A phenylalanine in a loop of the target, a bacterial DUF4304 domain-containing protein, lay against the first helix of a 77-residue minibinder. The surrounding site mixed nonpolar patches with acidic and basic side chains. Every structure here was predicted, and every binding outcome was computed from those structures rather than measured.

Target sequence: MTKDDFKTQFNQSAKMVGFERAFGGWFKESPECIVVLDLQKSNFADRFELNIKIYVQRMFAMHYSINKDLVKKDVGDLFRRQPATYDDIFSFEKSIDRTSRVEKLNEFFKEFVAPFTNEALSIAGIRKLAAIREIALLAAVEKELDTL

Starting binder: MSEEERIEEKIEQIKEATREYEQFLMAALFTLIRLVKAYLNGHKSREKFIENLNELIAEVEEGQEKFEKRIEKILSQ

Modelled complex:
Amino acid sequence: MTKDDFKTQFNQSAKMVGFERAFGGWFKESPECIVVLDLQKSNFADRFELNIKIYVQRMFAMHYSINKDLVKKDVGDLFRRQPATYDDIFSFEKSIDRTSRVEKLNEFFKEFVAPFTNEALSIAGIRKLAAIREIALLAAVEKELDTL
Amino acid sequence: MSEEERIEEKIEQIKEATREYEQFLMAALFTLIRLVKAYLNGHKSREKFIENLNELIAEVEEGQEKFEKRIEKILSQ
């Protein structure tokens, strides 16, 4: 499976769970939040890293609109990478059967991306994710969230 | 379990711990950037900025200590 073929499959899976492609990334939006999937090519190994960036409206007095910087330059008000159990589907250092990679990619989107990102579209959902330790919520960020 | 399987299990635990620590450090760095920007843009008072900064520093120190203890525990198994 080539990296271009992987990006095509990734895009199909992302669309199935409600993301729209723009600016080289994938976006979901609600009144409270913008969630971004940023598939970052590693400079150090033949692999990708998935950055899941969450932008909370009015956080630190920010107002967010969908744009290129949310993918390319910014890192989110909250941030997470794929769980370690899914690391192998993002690696091209070892040969993996194409069917097996696609099946695990679909599992990744169904079992992790969809439930995680759907919760991340609301402040209440973000607090639930933090309570079950699916995302790091530092005290300074939590205090800002409390002002909203 | 073979000795080789036991070593591989430790390696995977270290990789997981390191990955979580990296995500924590990135979250802390980006929170710092957000706090500084809010202060410089006039959205936070000096007193609130200093308070939040001190809390962030304490969290980073605690996170580093937790990571070091986790690695020590894995290696001592």

Each design added mutations to the parent sequence, meaning the best binder so far.

## Design 1

A28->L, F30->L, H43->N and E55->W were predicted to be highly detrimental to binding relative to the parent sequence. Binder F30 had rested against target V75, and binder E55 had formed a salt bridge with target K143, which tryptophan cannot do. The mutant could not be placed reliably, so the cause remained unclear.

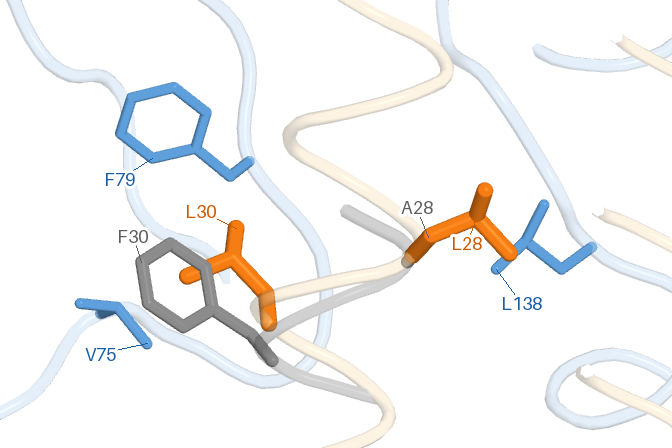
F30->L and A28->L near target V75, F79 and L138, with old side chains gray, new ones orange and target residues blue. Here and below, any dashes link polar atoms that lie close in one sampled model; a bond that most other predictions lack is treated as absent in the text.

## Design 2

M26->Y, R34->V and E59->Y appeared very harmful to predicted binding. On the binder's first helix, R34 had paired with target D74 and D77 and hydrogen-bonded to the backbone of target G76. Valine offers neither charge nor a side-chain donor, which may partly explain why no dependable complex emerged.

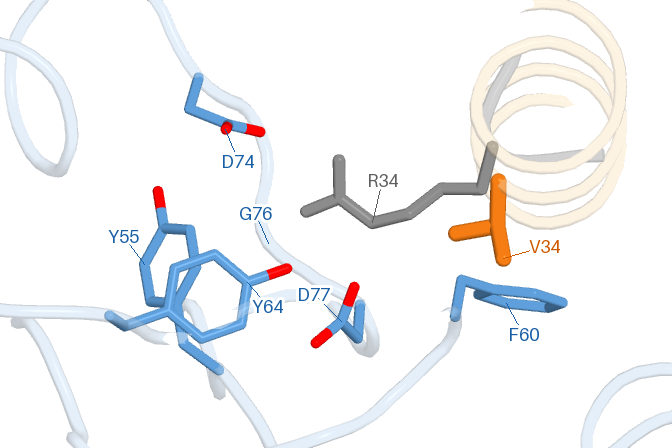
R34->V beside target F60, D74, G76 and D77.

## Design 3

Compared with the parent sequence, R19->K, L35->F and H43->N gave about equivalent predicted binding and were not kept. Binder K19 preserved the salt bridge to target D87 but lost arginine's hydrogen bond to the backbone of target Q82. Binder F35 and N43 kept their predecessors' packing partners. Charge may have mattered more at position 19 than that hydrogen bond.

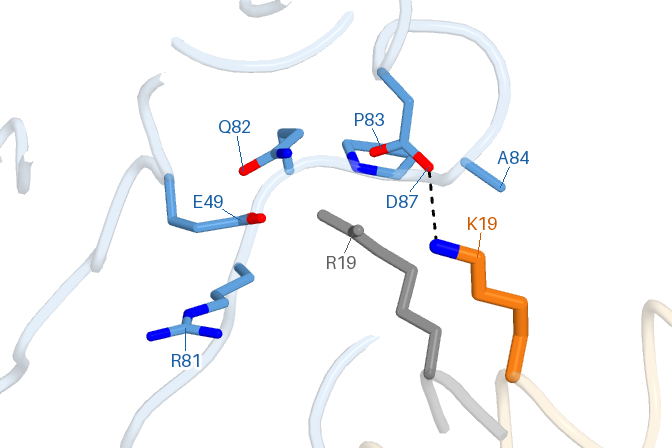
R19->K beside target Q82, A84 and D87.

## Design 4

After R19->A, L35->F, E51->L and E59->L, the modelled interface was plausibly far less stable. Nonpolar side chains replaced the partners of target D87 and K143, as well as the glutamate that had accepted a hydrogen bond from the backbone of target A139. Those losses may have added up, though the new binding geometry was uncertain.

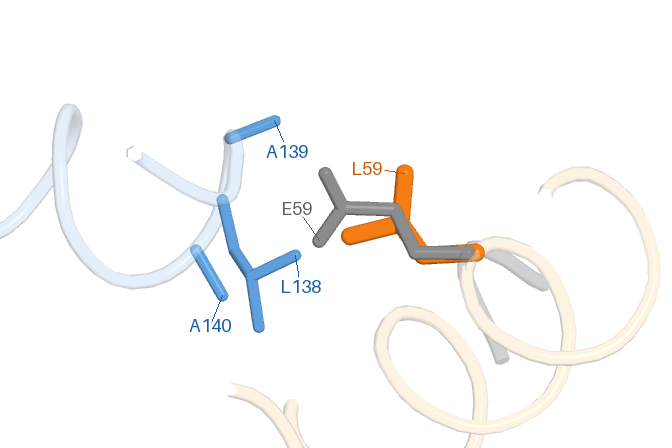
E59->L near target L138, A139 and A140.

## Design 5

Due to Q23->E, R34->Q, E51->W and E59->W, the predicted interaction was severely undermined. Glutamine at binder position 34 could still donate hydrogen bonds, but had no charge to complement target D74 and D77. Without a trustworthy structure, that loss could not be separated from the other changes.

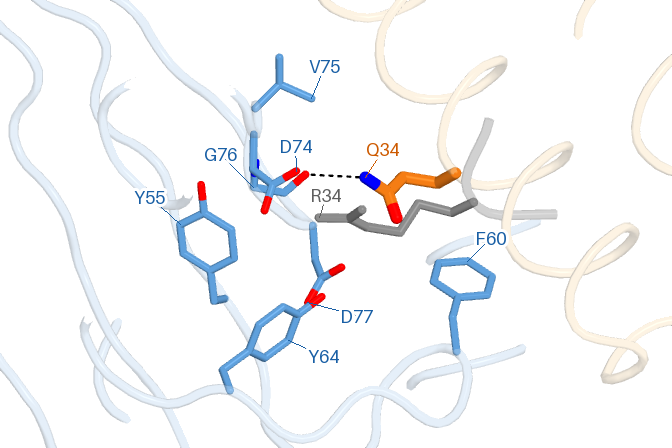
R34->Q near target F60, D74 and D77.

## Design 6

With R34->M, L35->M and E59->D in place, the binder underperformed the parent sequence in the predictions. Binder M34 lay against target F60 and M62 but gave up the salt bridges, while the shorter binder D59 still reached the target backbone but no longer packed against target L138. Nonpolar contact seemed an incomplete substitute for arginine.

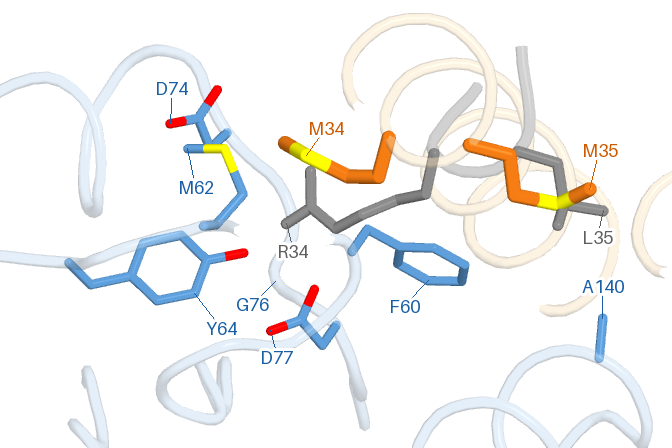
R34->M and L35->M among target F60, M62, D74, D77 and A140.

## Design 7

L35->V, K44->L, E51->Q and E59->Y were likely detrimental to computed binding relative to the parent sequence. The smaller binder V35 only grazed target F60 and A140, positions 44 and 51 lost their salt bridges, and binder Y59 met target L138 without bonding to target A139. Any of these could have contributed.

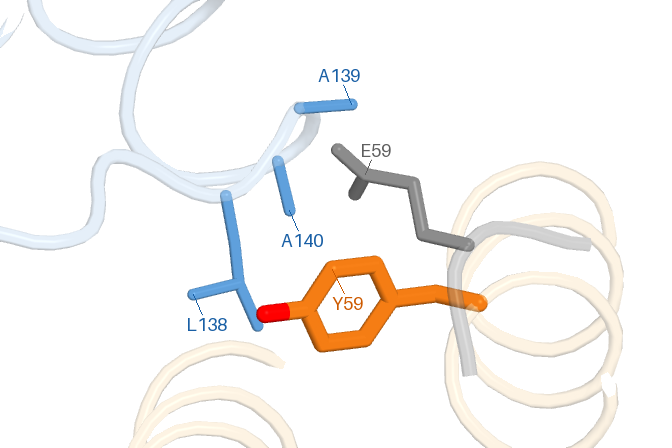
E59->Y beside target L138, A139 and A140.

## Design 8

Q23->D, A27->S and K37->R appeared highly beneficial to predicted binding, and this design became the parent sequence. Binder Q23 had hydrogen-bonded to the backbone of target R81, on a strand. Its replacement, D23, formed a salt bridge with that arginine and packed against target F79. Binder S27 settled against target L138, while binder R37 only brushed target M62. The new charge pair was an appealing explanation, but no mutation was tested alone.

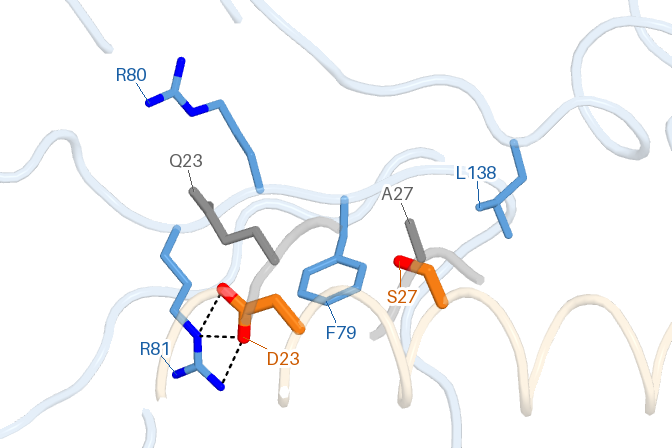
Q23->D and A27->S near target F79, R80, R81 and L138.

## Design 9

Against the new parent sequence, F30->L, K44->E and L56->F came out worse in predicted binding. Binder L30 kept contact with target V75 and exchanged target D74 for L78 and F79, and binder F56 leaned on target L138. Reversing the charge at position 44 removed the salt bridge to target E144, perhaps offsetting the added packing.

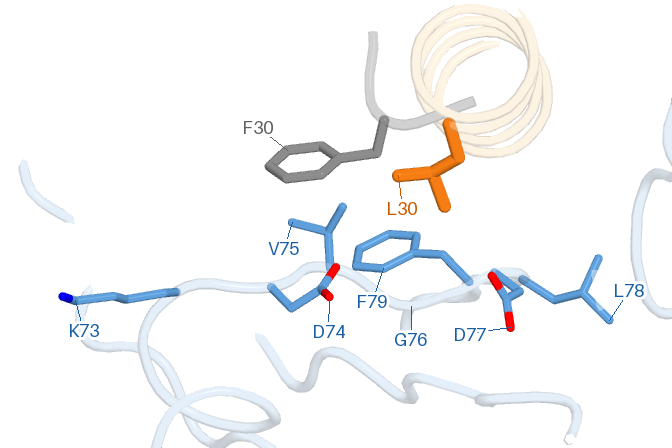
F30->L among target D74, V75, L78 and F79.

## Design 10

The computed interface after R19->Y, M26->K, L35->W and H43->G was plausibly much less stable. Binder R19 had paired with target E49 and D87, whereas tyrosine hydrogen-bonded to target R81 instead. Binder K26 put a charge against nonpolar target F79. A new hydrogen bond from binder W35 to target E144 apparently could not compensate.

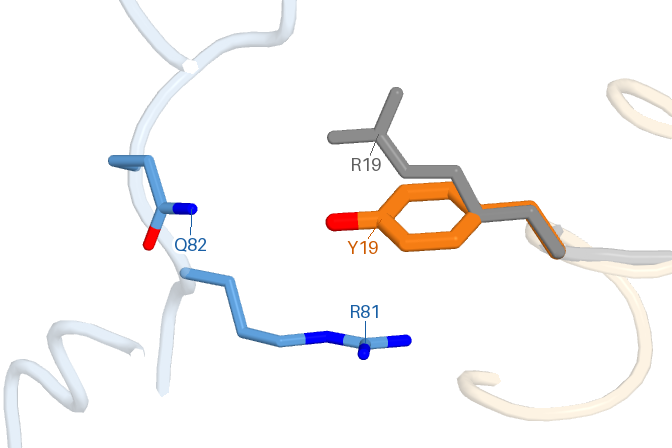
R19->Y near target R81 and Q82, with the old binder overlaid on the new pose.

## Design 11

Due to E12->M, E16->Q, L40->K and N52->D, the predicted interaction was reinforced, and all four were carried forward. Binder positions 12 and 16 had made no lasting contact with the target. Now M12 packed against target A84 and T85, and binder Q16 hydrogen-bonded to the backbone of target A84, extending the interface along the first helix. On the binder's second helix, D52 turned a glancing contact with target K143 into a salt bridge. Binder K40 had no consistent partner. The broader interface probably helped, although the credit could not be divided.

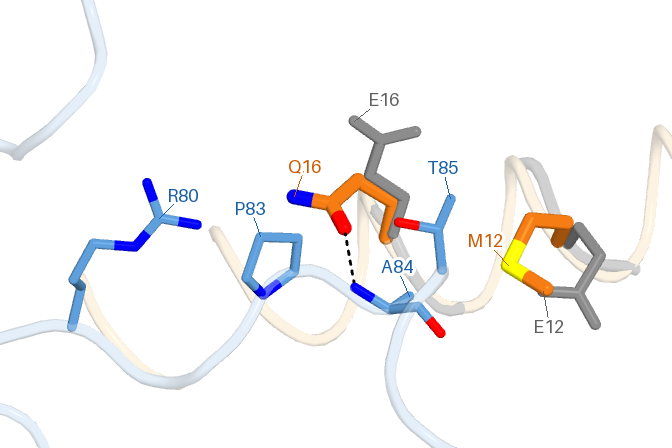
E16->Q and E12->M near target P83, A84 and T85, with the old binder overlaid on the new pose.

## Design 12

With Q16->E, D23->R and K48->A in place, the binder fell far below the parent sequence in predicted affinity. Position 23 lost its salt bridge to target R81 and brought a positive charge close to target R80, suggesting repulsion. Binder positions 12 and 16 also let go of target A84.

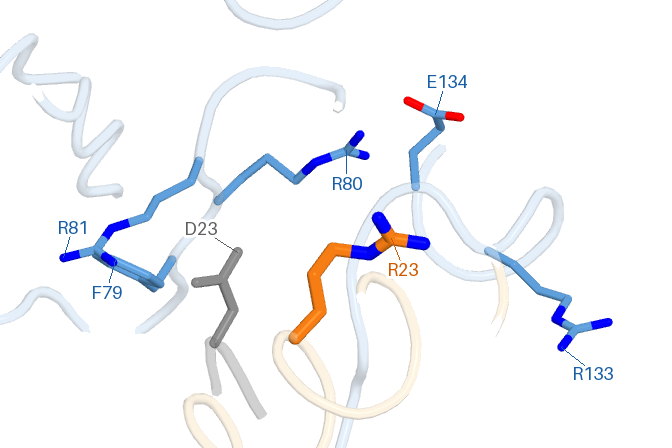
D23->R beside target F79, R80 and R81.

## Design 13

D23->M, R34->E and E59->I were expected to be strongly detrimental to binding relative to the parent sequence. They removed the charge paired with target R81 at position 23, put an acid where arginine had met target D74 and D77, and eliminated the hydrogen-bond partner of target A139. Charge mismatch was a reasonable suspect, but no reliable placement was found.

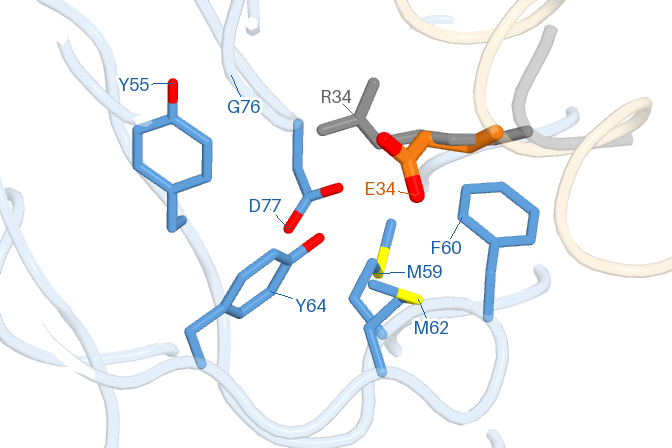
R34->E near target F60, Y64, G76 and D77.

## Design 14

K15->S, E22->P and H43->R appeared very damaging to modelled binding. In the binder's loop, R43 gained a hydrogen bond to the backbone of target F60. However, position 22 lost its salt bridge to target R81, and binder M12 and Q16 lost contacts with target A84. Proline lacks the backbone hydrogen that a helix relies on, so it may have distorted this stretch.

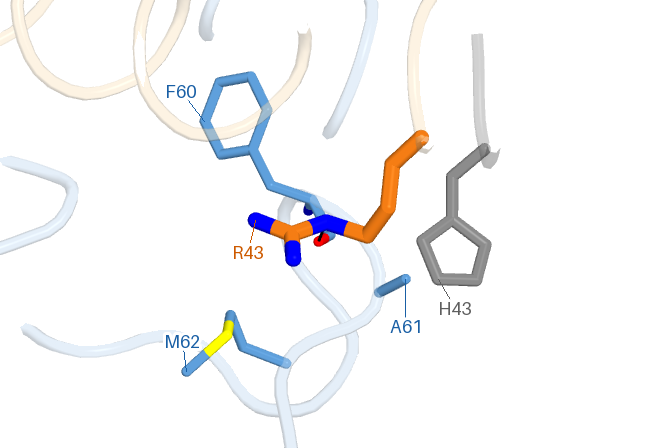
H43->R beside target F60, A61 and M62.

## Design 15

Set against the parent sequence, E51->I, D52->L and E55->G were predicted to bind about equally well and were not adopted. The salt bridges from binder positions 52 and 55 to target K143 disappeared, while binder L52 packed against target A140. Either those charge pairs contributed little, or the new packing made up for them.

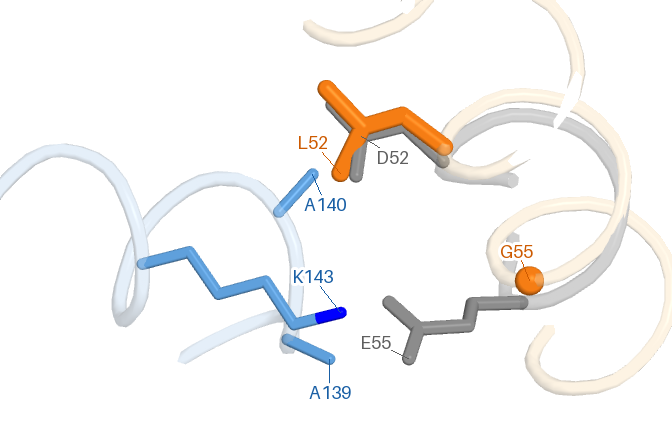
D52->L and E55->G near target A139, A140 and K143.

## Design 16

After M12->L, R19->N and F24->L, the predicted interface was plausibly far less stable. Binder L12 lost hold of target A84 and T85, the short, neutral binder N19 no longer paired with target D87, and binder L24 only skimmed target L138, where phenylalanine had packed. Binder K15 took over the salt bridge to target D87, but that was seemingly insufficient.

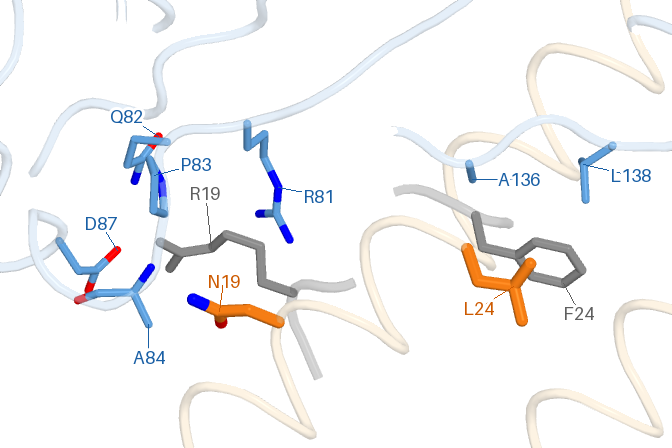
R19->N and F24->L near target Q82, A84, D87 and L138.

## What the predictions favored

Design 11 was the best overall, with far better predicted binding than the start. It combined Q23->D, A27->S and K37->R with E12->M, E16->Q, L40->K and N52->D.

Final binder: MSEEERIEEKIMQIKQATREYEDFLMSALFTLIRLVRAYKNGHKSREKFIEDLNELIAEVEEGQEKFEKRIEKILSQ

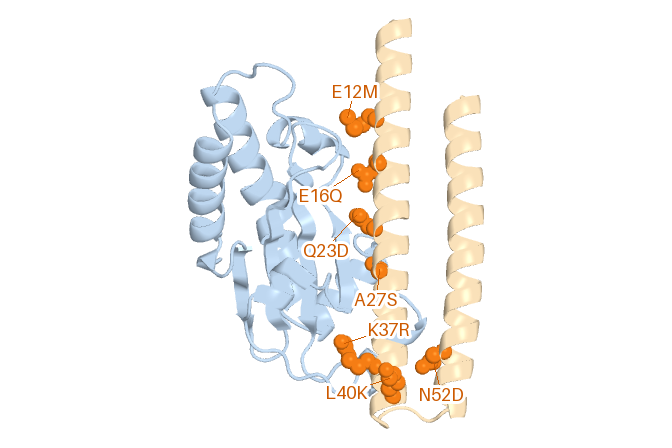
The final complex, with the target pale blue, the binder pale orange and side chains that differ from the start as orange spheres.

Because mutations came in groups, the preferences of single positions remained inferences. The predictions favored a first helix with charges matched to the target: a basic residue at 19 for target D87, aspartate at 23 for target R81, and arginine at 34 for target D74 and D77. Around these, they favored binder M12 and Q16 against target A84, with sizeable nonpolar side chains at 24, 26, 30 and 35 covering target V75, F79, L138 and A140.

Elsewhere, they favored keeping binder K44 opposite target E144 and binder E59 at the backbone of target A139, whereas the salt bridges to target K143 looked replaceable. The changes to avoid appeared to be removing the positive charge at 19 or 34, adding one at 23, shrinking the packing side chains, and placing proline within the first helix.